# Antibody replacements against a Thoeris anti-defense 2-like protein

The target is a Thoeris anti-defense 2-like domain-containing protein from Eubacteriales.

Target sequence: MYIHEAVREALKKNTLIIRASAKETESDTYSAIRPTNSYDTCLLLVMKGERIDRACRWWNPTADDLMADDWTVIKE

Starting antibody Fv, with heavy chain (HC) and light chain (LC) each numbered sequentially: VH: EVQLVQSGAEVKKPGASVKVSCKASGYTFTNRWTHWVRQAPGQGLEWIGGIFPRFDVTKYRQKFQGRVTMTADTSTSTVYMELSSLRSEDTAVYYCARANSFYTSSGYYYYLAVWGQGTLVTVSS VL: DVQVTQSPSSLSASVGDRVTITCRSSQSDPLFLSPHRISWYLHKPGKAPQLLIYEASKRASGVPDRFSGSGSGTDFTLTISSLQPEDFATYYCMQQYYSRATFGQGTKVEIK

Predicted structure:
Amino acid sequence: MYIHEAVREALKKNTLIIRASAKETESDTYSAIRPTNSYDTCLLLVMKGERIDRACRWWNPTADDLMADDWTVIKE
Amino acid sequence: EVQLVQSGAEVKKPGASVKVSCKASGYTFTNRWTHWVRQAPGQGLEWIGGIFPRFDVTKYRQKFQGRVTMTADTSTSTVYMELSSLRSEDTAVYYCARANSFYTSSGYYYYLAVWGQGTLVTVSS
Amino acid sequence: DVQVTQSPSSLSASVGDRVTITCRSSQSDPLFLSPHRISWYLHKPGKAPQLLIYEASKRASGVPDRFSGSGSGTDFTLTISSLQPEDFATYYCMQQYYSRATFGQGTKVEIK
């Protein structure tokens, strides 16, 4: 799905969004996004396995992120 | 050694379903896209869709949406493609393929590097 | 969806000839006009497809030097510099559109 569809679903279901193209060949680490309407904007979550390893404020999407059709939702 | 081994040929009647398996070995199957491509007799290659097993993410070509289901069994490193409501035009050789992918500053890219041997599905009355 | 058109649909050529196959995308969006989204495949009857070229111009492992790819924007080319008897096959380009892909209709290369 496109990012605006994934964000709508994630806010509705209280889930995260991720690019399904994530690559994990060398580690169990990947990035997921928590959509919010707060002053922190969307959070960038560095995931390790099923745990949140680190949370960063102010995720900055690229043009590729905004145009991509491979967004999906995942449970925390 | 990287391999994709598919299930054997199948003969089905119109309206039935078929489930083709694709067993992966020699790589971390859960962290790779597996795609499905078919070729009907006298036709070109047709992309059906793909699955990323780690997050159970699927993507289907729109014409197959609602008829195709892709699943994965991580304990056996096997991907399945199920096609329902079969018609004679679904007669084809079905291939699974592992994507190799990479990121650049301009985005995410992939190509279909390793292919299964193919599975003939014949739909006839 | 994006349509991908190959030209020609078929051709006949002699061993040693230079063969050129073109692939054109209906996609005009600048974000999708990257050569990294194009790959080329060889397909012979009774065998699985084989990757020849990825990222528009990079040869896959074991692919002979006579195969080359080029192009940009919506237009891409596969060239066989000196056709060999084993090059009788159908050739496909594939364009990636993020998580989706579309194959061209194929180009059948017949020797002689």

All structures and outcomes here are computed predictions, and none has been tested by experiment.

## LC L31Y + LC F32Y

LC Leu31 and Phe32, neighbors in CDR-L1, both rest against target Met67. With tyrosine at both positions, computed binding is about the same, and the starting design remains the running best. Both tyrosines still meet Met67, so their hydroxyls seem to add little to a mostly nonpolar contact.

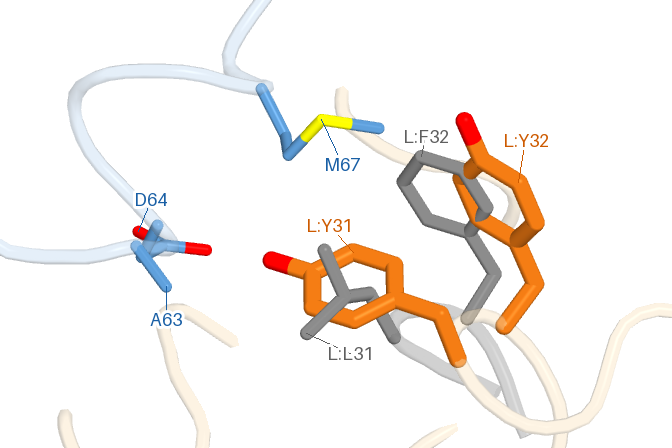
LC L31Y + LC F32Y near target Ala63, Asp64 and Met67, with old side chains gray, new ones orange and target residues blue. These views use one predicted model apiece and draw its polar contacts as dashes; the text goes by what most predictions agree on, which may be fewer bonds.

## HC Y103L

HC Tyr103 in CDR-H3 forms a hydrogen bond with target Ser21. Its replacement by leucine is computed to be neutral and is not kept. Leucine makes no lasting target contact, which suggests that the original bond contributes little.

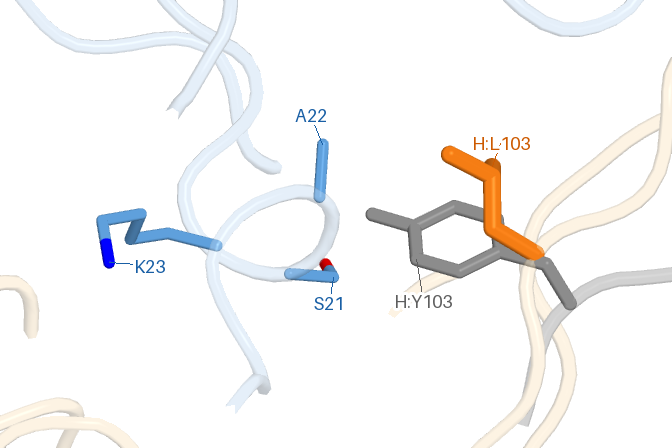
HC Y103L beside target Ser21, Ala22 and Lys23.

## HC R32N + LC Y97N + LC S99R

HC Arg32 in CDR-H1 has no stable partner on the target. In CDR-L3, LC Tyr97 grazes target Tyr2 and Asp69, while LC Ser99 hydrogen-bonds to Asp69 through both backbone and side chain.

The mutant is expected to be a weaker binder and is dropped. It cannot be placed reliably on the target. Losing the serine is a plausible cause, but this mutant cannot separate the three replacements.

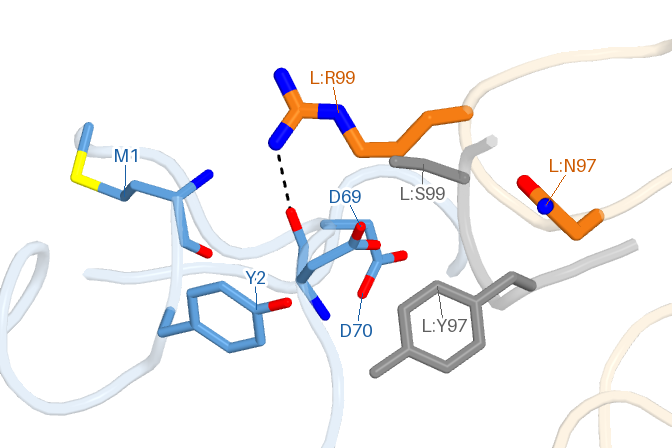
LC Y97N + LC S99R with target Met1, Tyr2, Asp69 and Asp70.

## LC H36L

LC His36 in CDR-L1 makes no consistent contact with the target. Leucine leaves computed binding essentially level, and the running best stands. The new residue also stays clear of the target. Elsewhere, HC Arg54 loses contact with target Tyr30 and HC Tyr103 loses its bond to target Ser21, apparently at little cost.

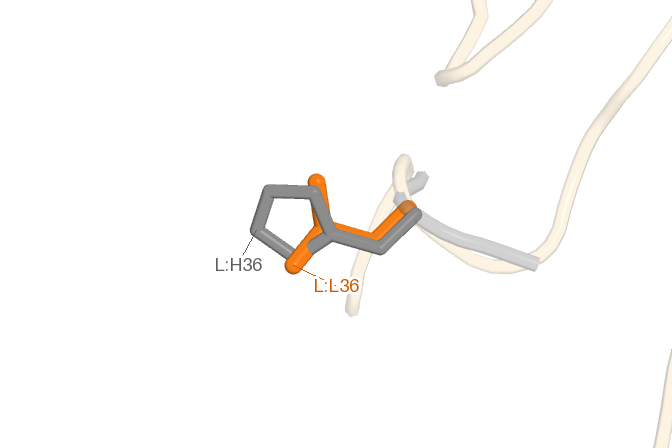
LC H36L, with no target residue near enough to be drawn.

## HC R32N + HC F52W + HC Y108H

HC Arg32 lacks a steady contact, HC Phe52 in CDR-H2 skims target Ala20 and Ala22, and HC Tyr108 in CDR-H3 lies against target Ser21. Together the replacements are predicted to have little effect on binding, and none is kept.

The larger tryptophan presses on target Ile18, Ala20 and Ala22, but the histidine makes only glancing contacts, and a few interactions elsewhere disappear. Gains and losses may cancel.

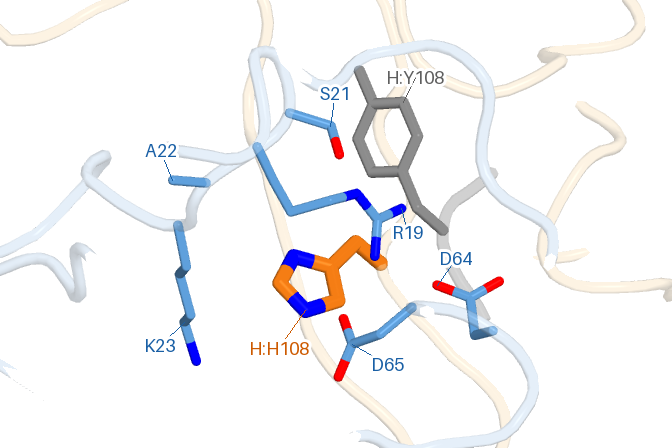
HC Y108H among target Arg19, Ser21, Ala22, Asp64 and Asp65.

## LC S99R

LC Ser99, with its hydrogen bonds to target Asp69, now changes alone. Computed binding goes down, so serine stays.

No dependable bound arrangement emerges. This replacement is unfavorable by itself and could account for the earlier triple mutant that contained it. Arginine might look like a natural partner for aspartate, but it is probably too long for a site where a small hydroxyl and the backbone bond at close range.

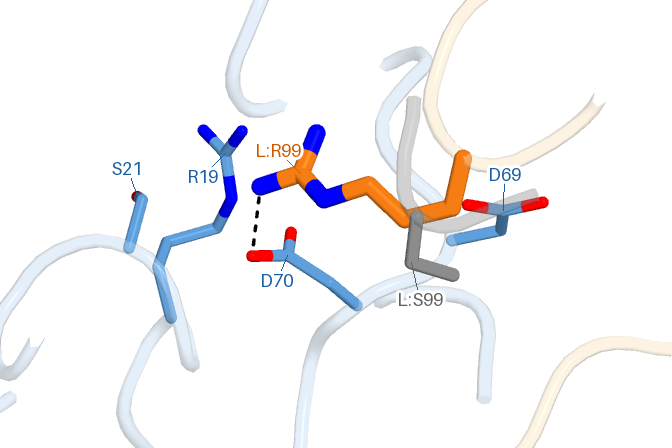
LC S99R with target Arg19, Ser21, Asp69 and Asp70.

## HC F52L

HC Phe52 only brushes target Ala20 and Ala22. The leucine mutant is expected to bind about as well as the running best and is set aside. Leucine settles against Ala20, while HC Tyr103 loses its bond to target Ser21. An aromatic ring seems unnecessary at HC position 52 in this design.

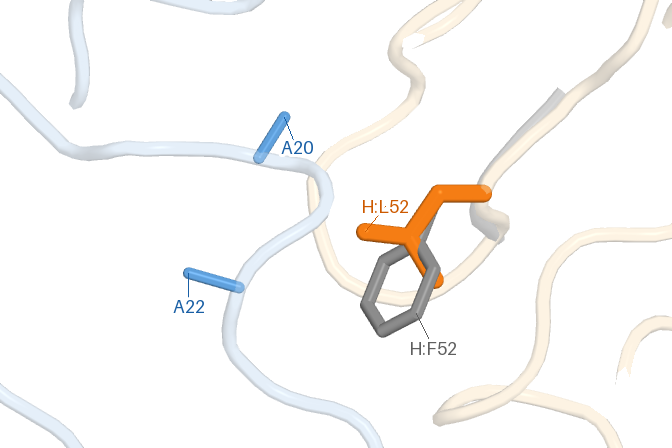
HC F52L next to target Ala20 and Ala22.

## HC W33F + LC D29L

HC Trp33 in CDR-H1 sits against target Ala20 and hydrogen-bonds to its backbone, whereas LC Asp29 in CDR-L1 has no regular target contact. The pair is computed to be neutral and is not carried forward.

Phenylalanine preserves the packing but lacks the ring NH needed for the bond, and the leucine stays off the target. New contacts, including those between HC Asn31 and target Lys23, may compensate.

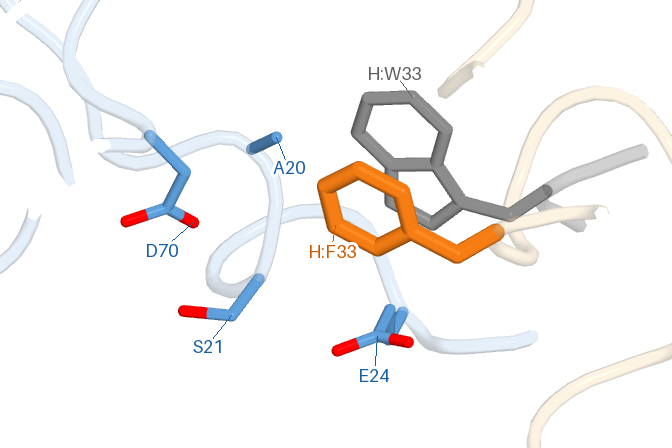
HC W33F with target Ala20, Ser21, Glu24 and Asp70.

## HC Y103H + LC L31G

HC Tyr103 hydrogen-bonds to target Ser21, and LC Leu31 leans on target Met67. With histidine and glycine in their places, computed binding goes up sharply. This mutant becomes the running best.

Histidine packs against Ser21, while glycine gives up the Met67 contact. HC Asn31, Arg32 and Phe55 gain contacts with target Lys23, Glu24 and Ala20, respectively, and some others fade, including a bond from LC Tyr98 to target Asp64. The smaller side chains may let the antibody settle with CDR-H1 closer to the target, although neither replacement can be credited alone.

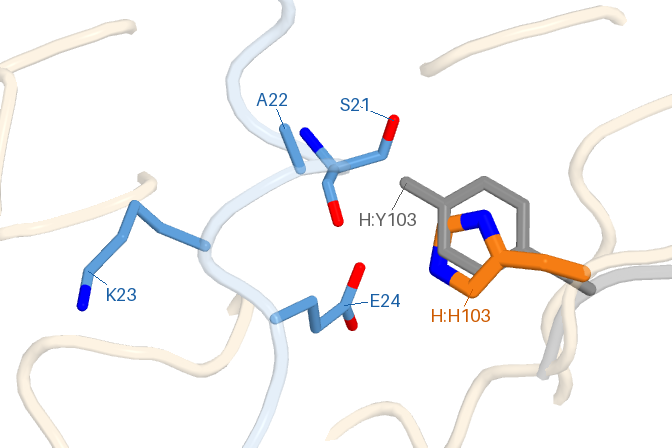
HC Y103H alongside target Ser21, Ala22, Lys23 and Glu24.

## HC S105T + LC Y98K

HC Ser105 in CDR-H3 just reaches target Thr62, and LC Tyr98 in CDR-L3 covers target Met67 and Ala68. The replacements are predicted to diminish binding greatly and are discarded.

The mutant's position on the target is uncertain. Serine to threonine is a modest change, so the likelier cause is putting a charged lysine where a ring covered a nonpolar patch.

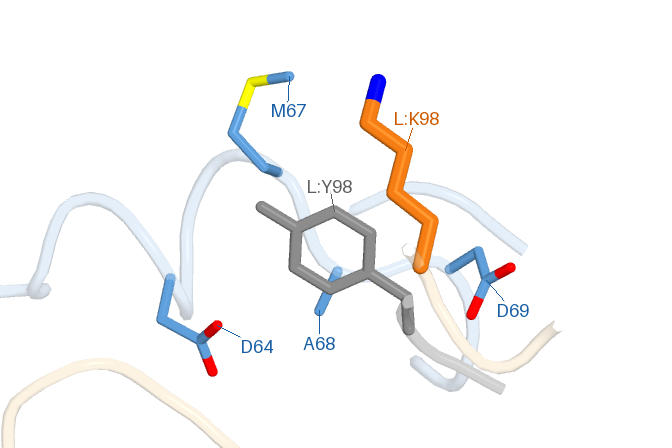
LC Y98K laid onto the earlier design's pose, with target Asp64, Met67, Ala68 and Asp69.

## HC N31D + LC Y98A

HC Asn31 touches target Lys23 and bonds to the backbone of target Thr25, while LC Tyr98 lies over target Met67 and Ala68. This combination is computed to be strongly unfavorable, leaving the running best unchanged.

Again the complex is too uncertain to read contacts from. Both mutants lacking LC Tyr98 fare badly, which points to a need for its ring, though each also carries another replacement.

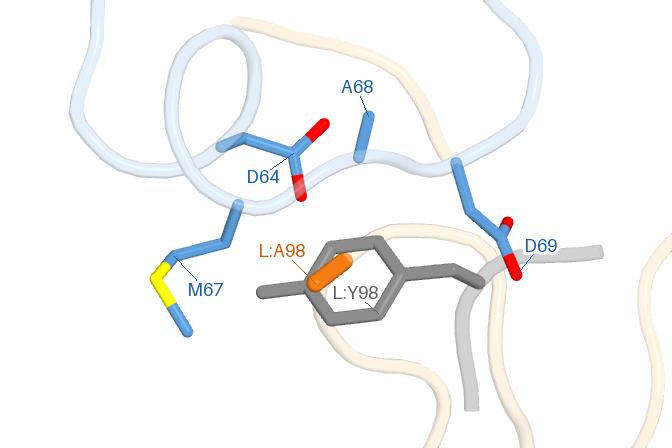
LC Y98A near target Asp64, Met67, Ala68 and Asp69.

## LC S99T + LC R100A

Both CDR-L3 residues hold target Asp69, LC Ser99 by hydrogen bonds and LC Arg100 by a salt bridge. Computed binding hardly moves, and the pair is not adopted.

Threonine keeps the serine's bonds, consistent with a preference for a small hydroxyl side chain. Alanine loses the salt bridge, but HC Lys59 forms its own with Asp69 and may fill the gap.

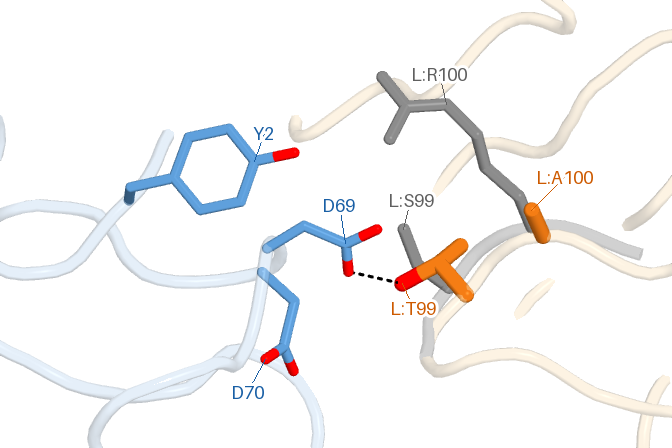
LC S99T + LC R100A with target Tyr2, Asp69 and Asp70.

## HC S101G

HC Ser101 in CDR-H3 touches target Glu24 and hydrogen-bonds to it. Glycine is predicted to boost binding and joins the running best.

The bond to Glu24 now comes from the antibody backbone. Removing the side chain probably gives the loop the room or flexibility to approach the glutamate more comfortably.

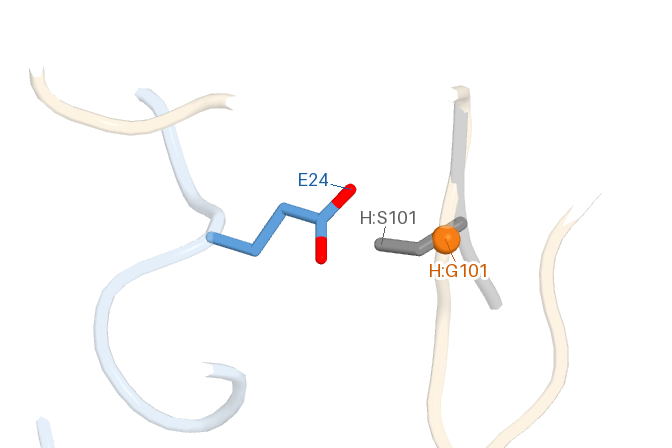
HC S101G beside target Glu24.

## HC N31D + HC K59N + HC N100R

HC Asn31 contacts target Lys23 and the Thr25 backbone. HC Lys59 in CDR-H2 rests on target Asp69 and bonds to its backbone, and HC Asn100 in CDR-H3 grazes target Glu24. The mutant is expected to be a stronger binder, and all three replacements enter the running best.

HC Asp31 trades the Thr25 bond for a salt bridge with Lys23, HC Asn59 keeps the Asp69 backbone bond, and HC Arg100 remains marginal. HC Trp33 and His103 also gain bonds to target Ser21 and the Glu24 backbone, respectively. The new charge pair is a plausible but unisolated cause. Its presence here also suggests that LC Y98A drove the loss when paired with HC N31D.

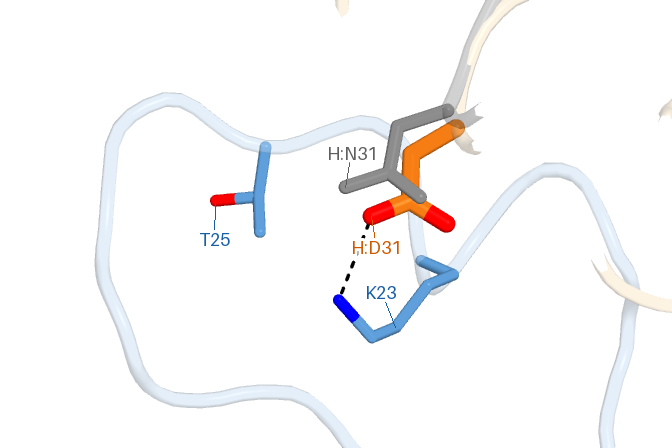
HC N31D with target Lys23 and Thr25.

## HC D31T + HC R32Y + HC G101Y

HC Asp31 and Arg32 form salt bridges with target Lys23 and Glu26, respectively, and the HC Gly101 backbone bonds to target Glu24. Computed binding goes down steeply, and the mutant is rejected.

Both salt bridges and the backbone bond vanish, and HC Tyr101 lies against target Ser21 instead. Lost charge pairing and added bulk at the glycine position may both contribute.

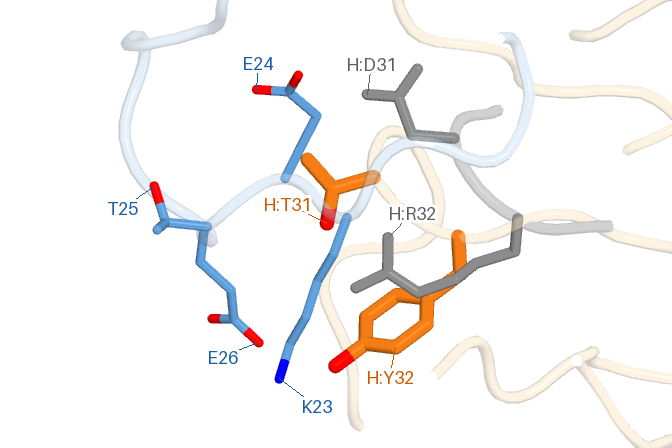
HC D31T + HC R32Y facing target Lys23, Glu24, Thr25 and Glu26.

## HC S106L + HC Y108T

In CDR-H3, HC Ser106 lightly touches target Asp64. HC Tyr108 packs against target Ser21 and Glu24, hydrogen-bonds to Glu24, and reaches Asp64 with a backbone bond. The mutant is expected to be a much weaker binder and is not kept.

Leucine finds no lasting partner, threonine retains only the backbone bond, and HC His103 loses its bond to Glu24. Losing the tyrosine is the likelier cause. Histidine was tolerated here in an earlier combination, perhaps because Tyr108 did not yet engage Glu24.

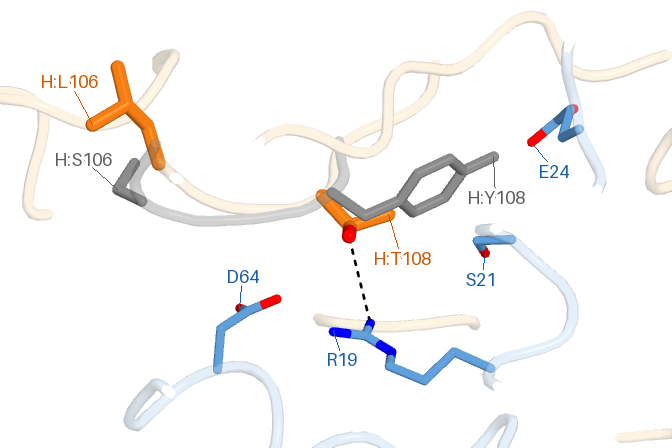
HC S106L + HC Y108T with target Arg19, Ser21, Glu24 and Asp64.

## HC R100N + LC F32L

HC Arg100, in slight contact with target Glu24, returns to asparagine, and LC Phe32, against target Met67, becomes leucine. Predicted binding is much the same, so the running best is retained.

Asparagine also just skims Glu24, and leucine loses Met67. Both old side chains appear dispensable, suggesting that HC N100R added little to the earlier gain.

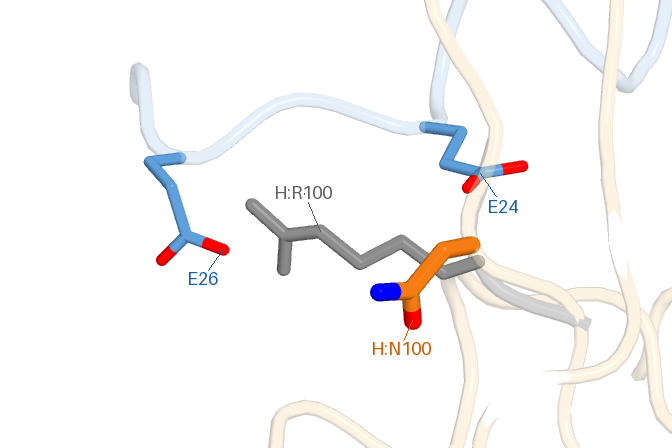
HC R100N near target Glu24 and Glu26.

## HC R32N + HC R54I

HC Arg32 lies against target Glu24 and pairs with Glu26. HC Arg54 in CDR-H2 touches target Lys23 despite their like charges. The replacements are predicted to diminish binding severely, and neither is kept.

Neither new side chain holds the target, and HC His103 loses its Glu24 bond. Any relief of charge repulsion seems outweighed by lost contacts. HC R32N appeared in a neutral mutant before Arg32 had a partner, so its cost may depend on context, though HC R54I could also be responsible.

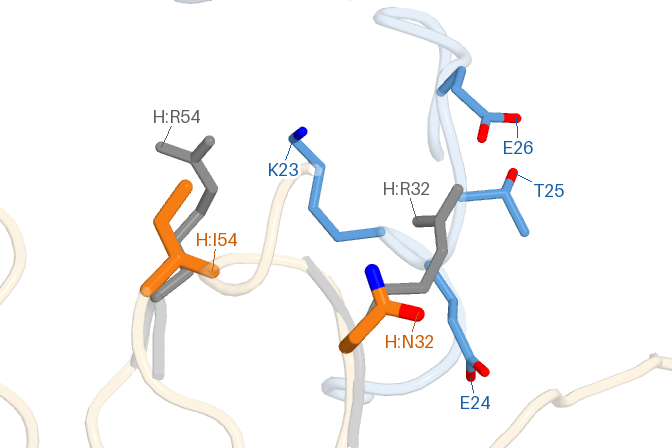
HC R32N + HC R54I with target Lys23, Glu24, Thr25 and Glu26.

## The final design

The overall best carries HC N31D + HC K59N + HC N100R + HC S101G + HC Y103H + LC L31G. It is expected to be a much stronger binder than the starting design, and its interface is predicted with confidence.

Final sequences: VH: EVQLVQSGAEVKKPGASVKVSCKASGYTFTDRWTHWVRQAPGQGLEWIGGIFPRFDVTNYRQKFQGRVTMTADTSTSTVYMELSSLRSEDTAVYYCARARGFHTSSGYYYYLAVWGQGTLVTVSS VL: DVQVTQSPSSLSASVGDRVTITCRSSQSDPGFLSPHRISWYLHKPGKAPQLLIYEASKRASGVPDRFSGSGSGTDFTLTISSLQPEDFATYYCMQQYYSRATFGQGTKVEIK

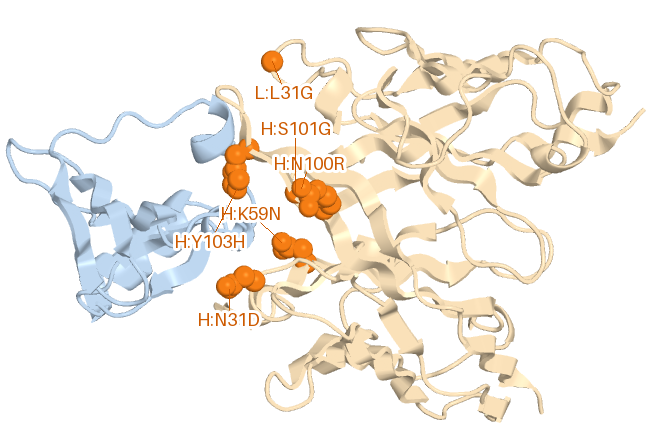
The whole final complex, with the target pale blue, the antibody pale orange and side chains that differ from the start as orange spheres.

## What the predictions favor against this target

At target Lys23 to Glu26, the predictions favor complementary charges: an acid at HC position 31 for Lys23 and arginine at HC position 32 for Glu26. Around target Ser21 and Glu24, they favor the backbone bond of HC Gly101, a compact hydrogen-bonding ring in HC His103, and the ring and hydroxyl of HC Tyr108. Only the glycine's benefit is isolated by a single replacement.

Hydrophobic HC Phe52, Phe55 and Val57 cover the surface around target Ile18, Ala20, Thr72 and Ile74, with HC Trp33 bonding to target Ser21 nearby. The modelled light chain does best with aromatic LC Tyr98 over target Met67 and Ala68, and serine or threonine at LC position 99 for target Asp69. LC Arg37 pairs with target Asp64, although it is never varied.

The predictions argue against arginine at LC position 99 and, from combined replacements, against stripping the rings from LC Tyr98 or HC Tyr108, adding bulk at HC Gly101, or removing the charged HC side chains facing target Lys23 to Glu26. Positions that tolerate change early may matter once the interface shifts, so each replacement is best judged against the current contacts.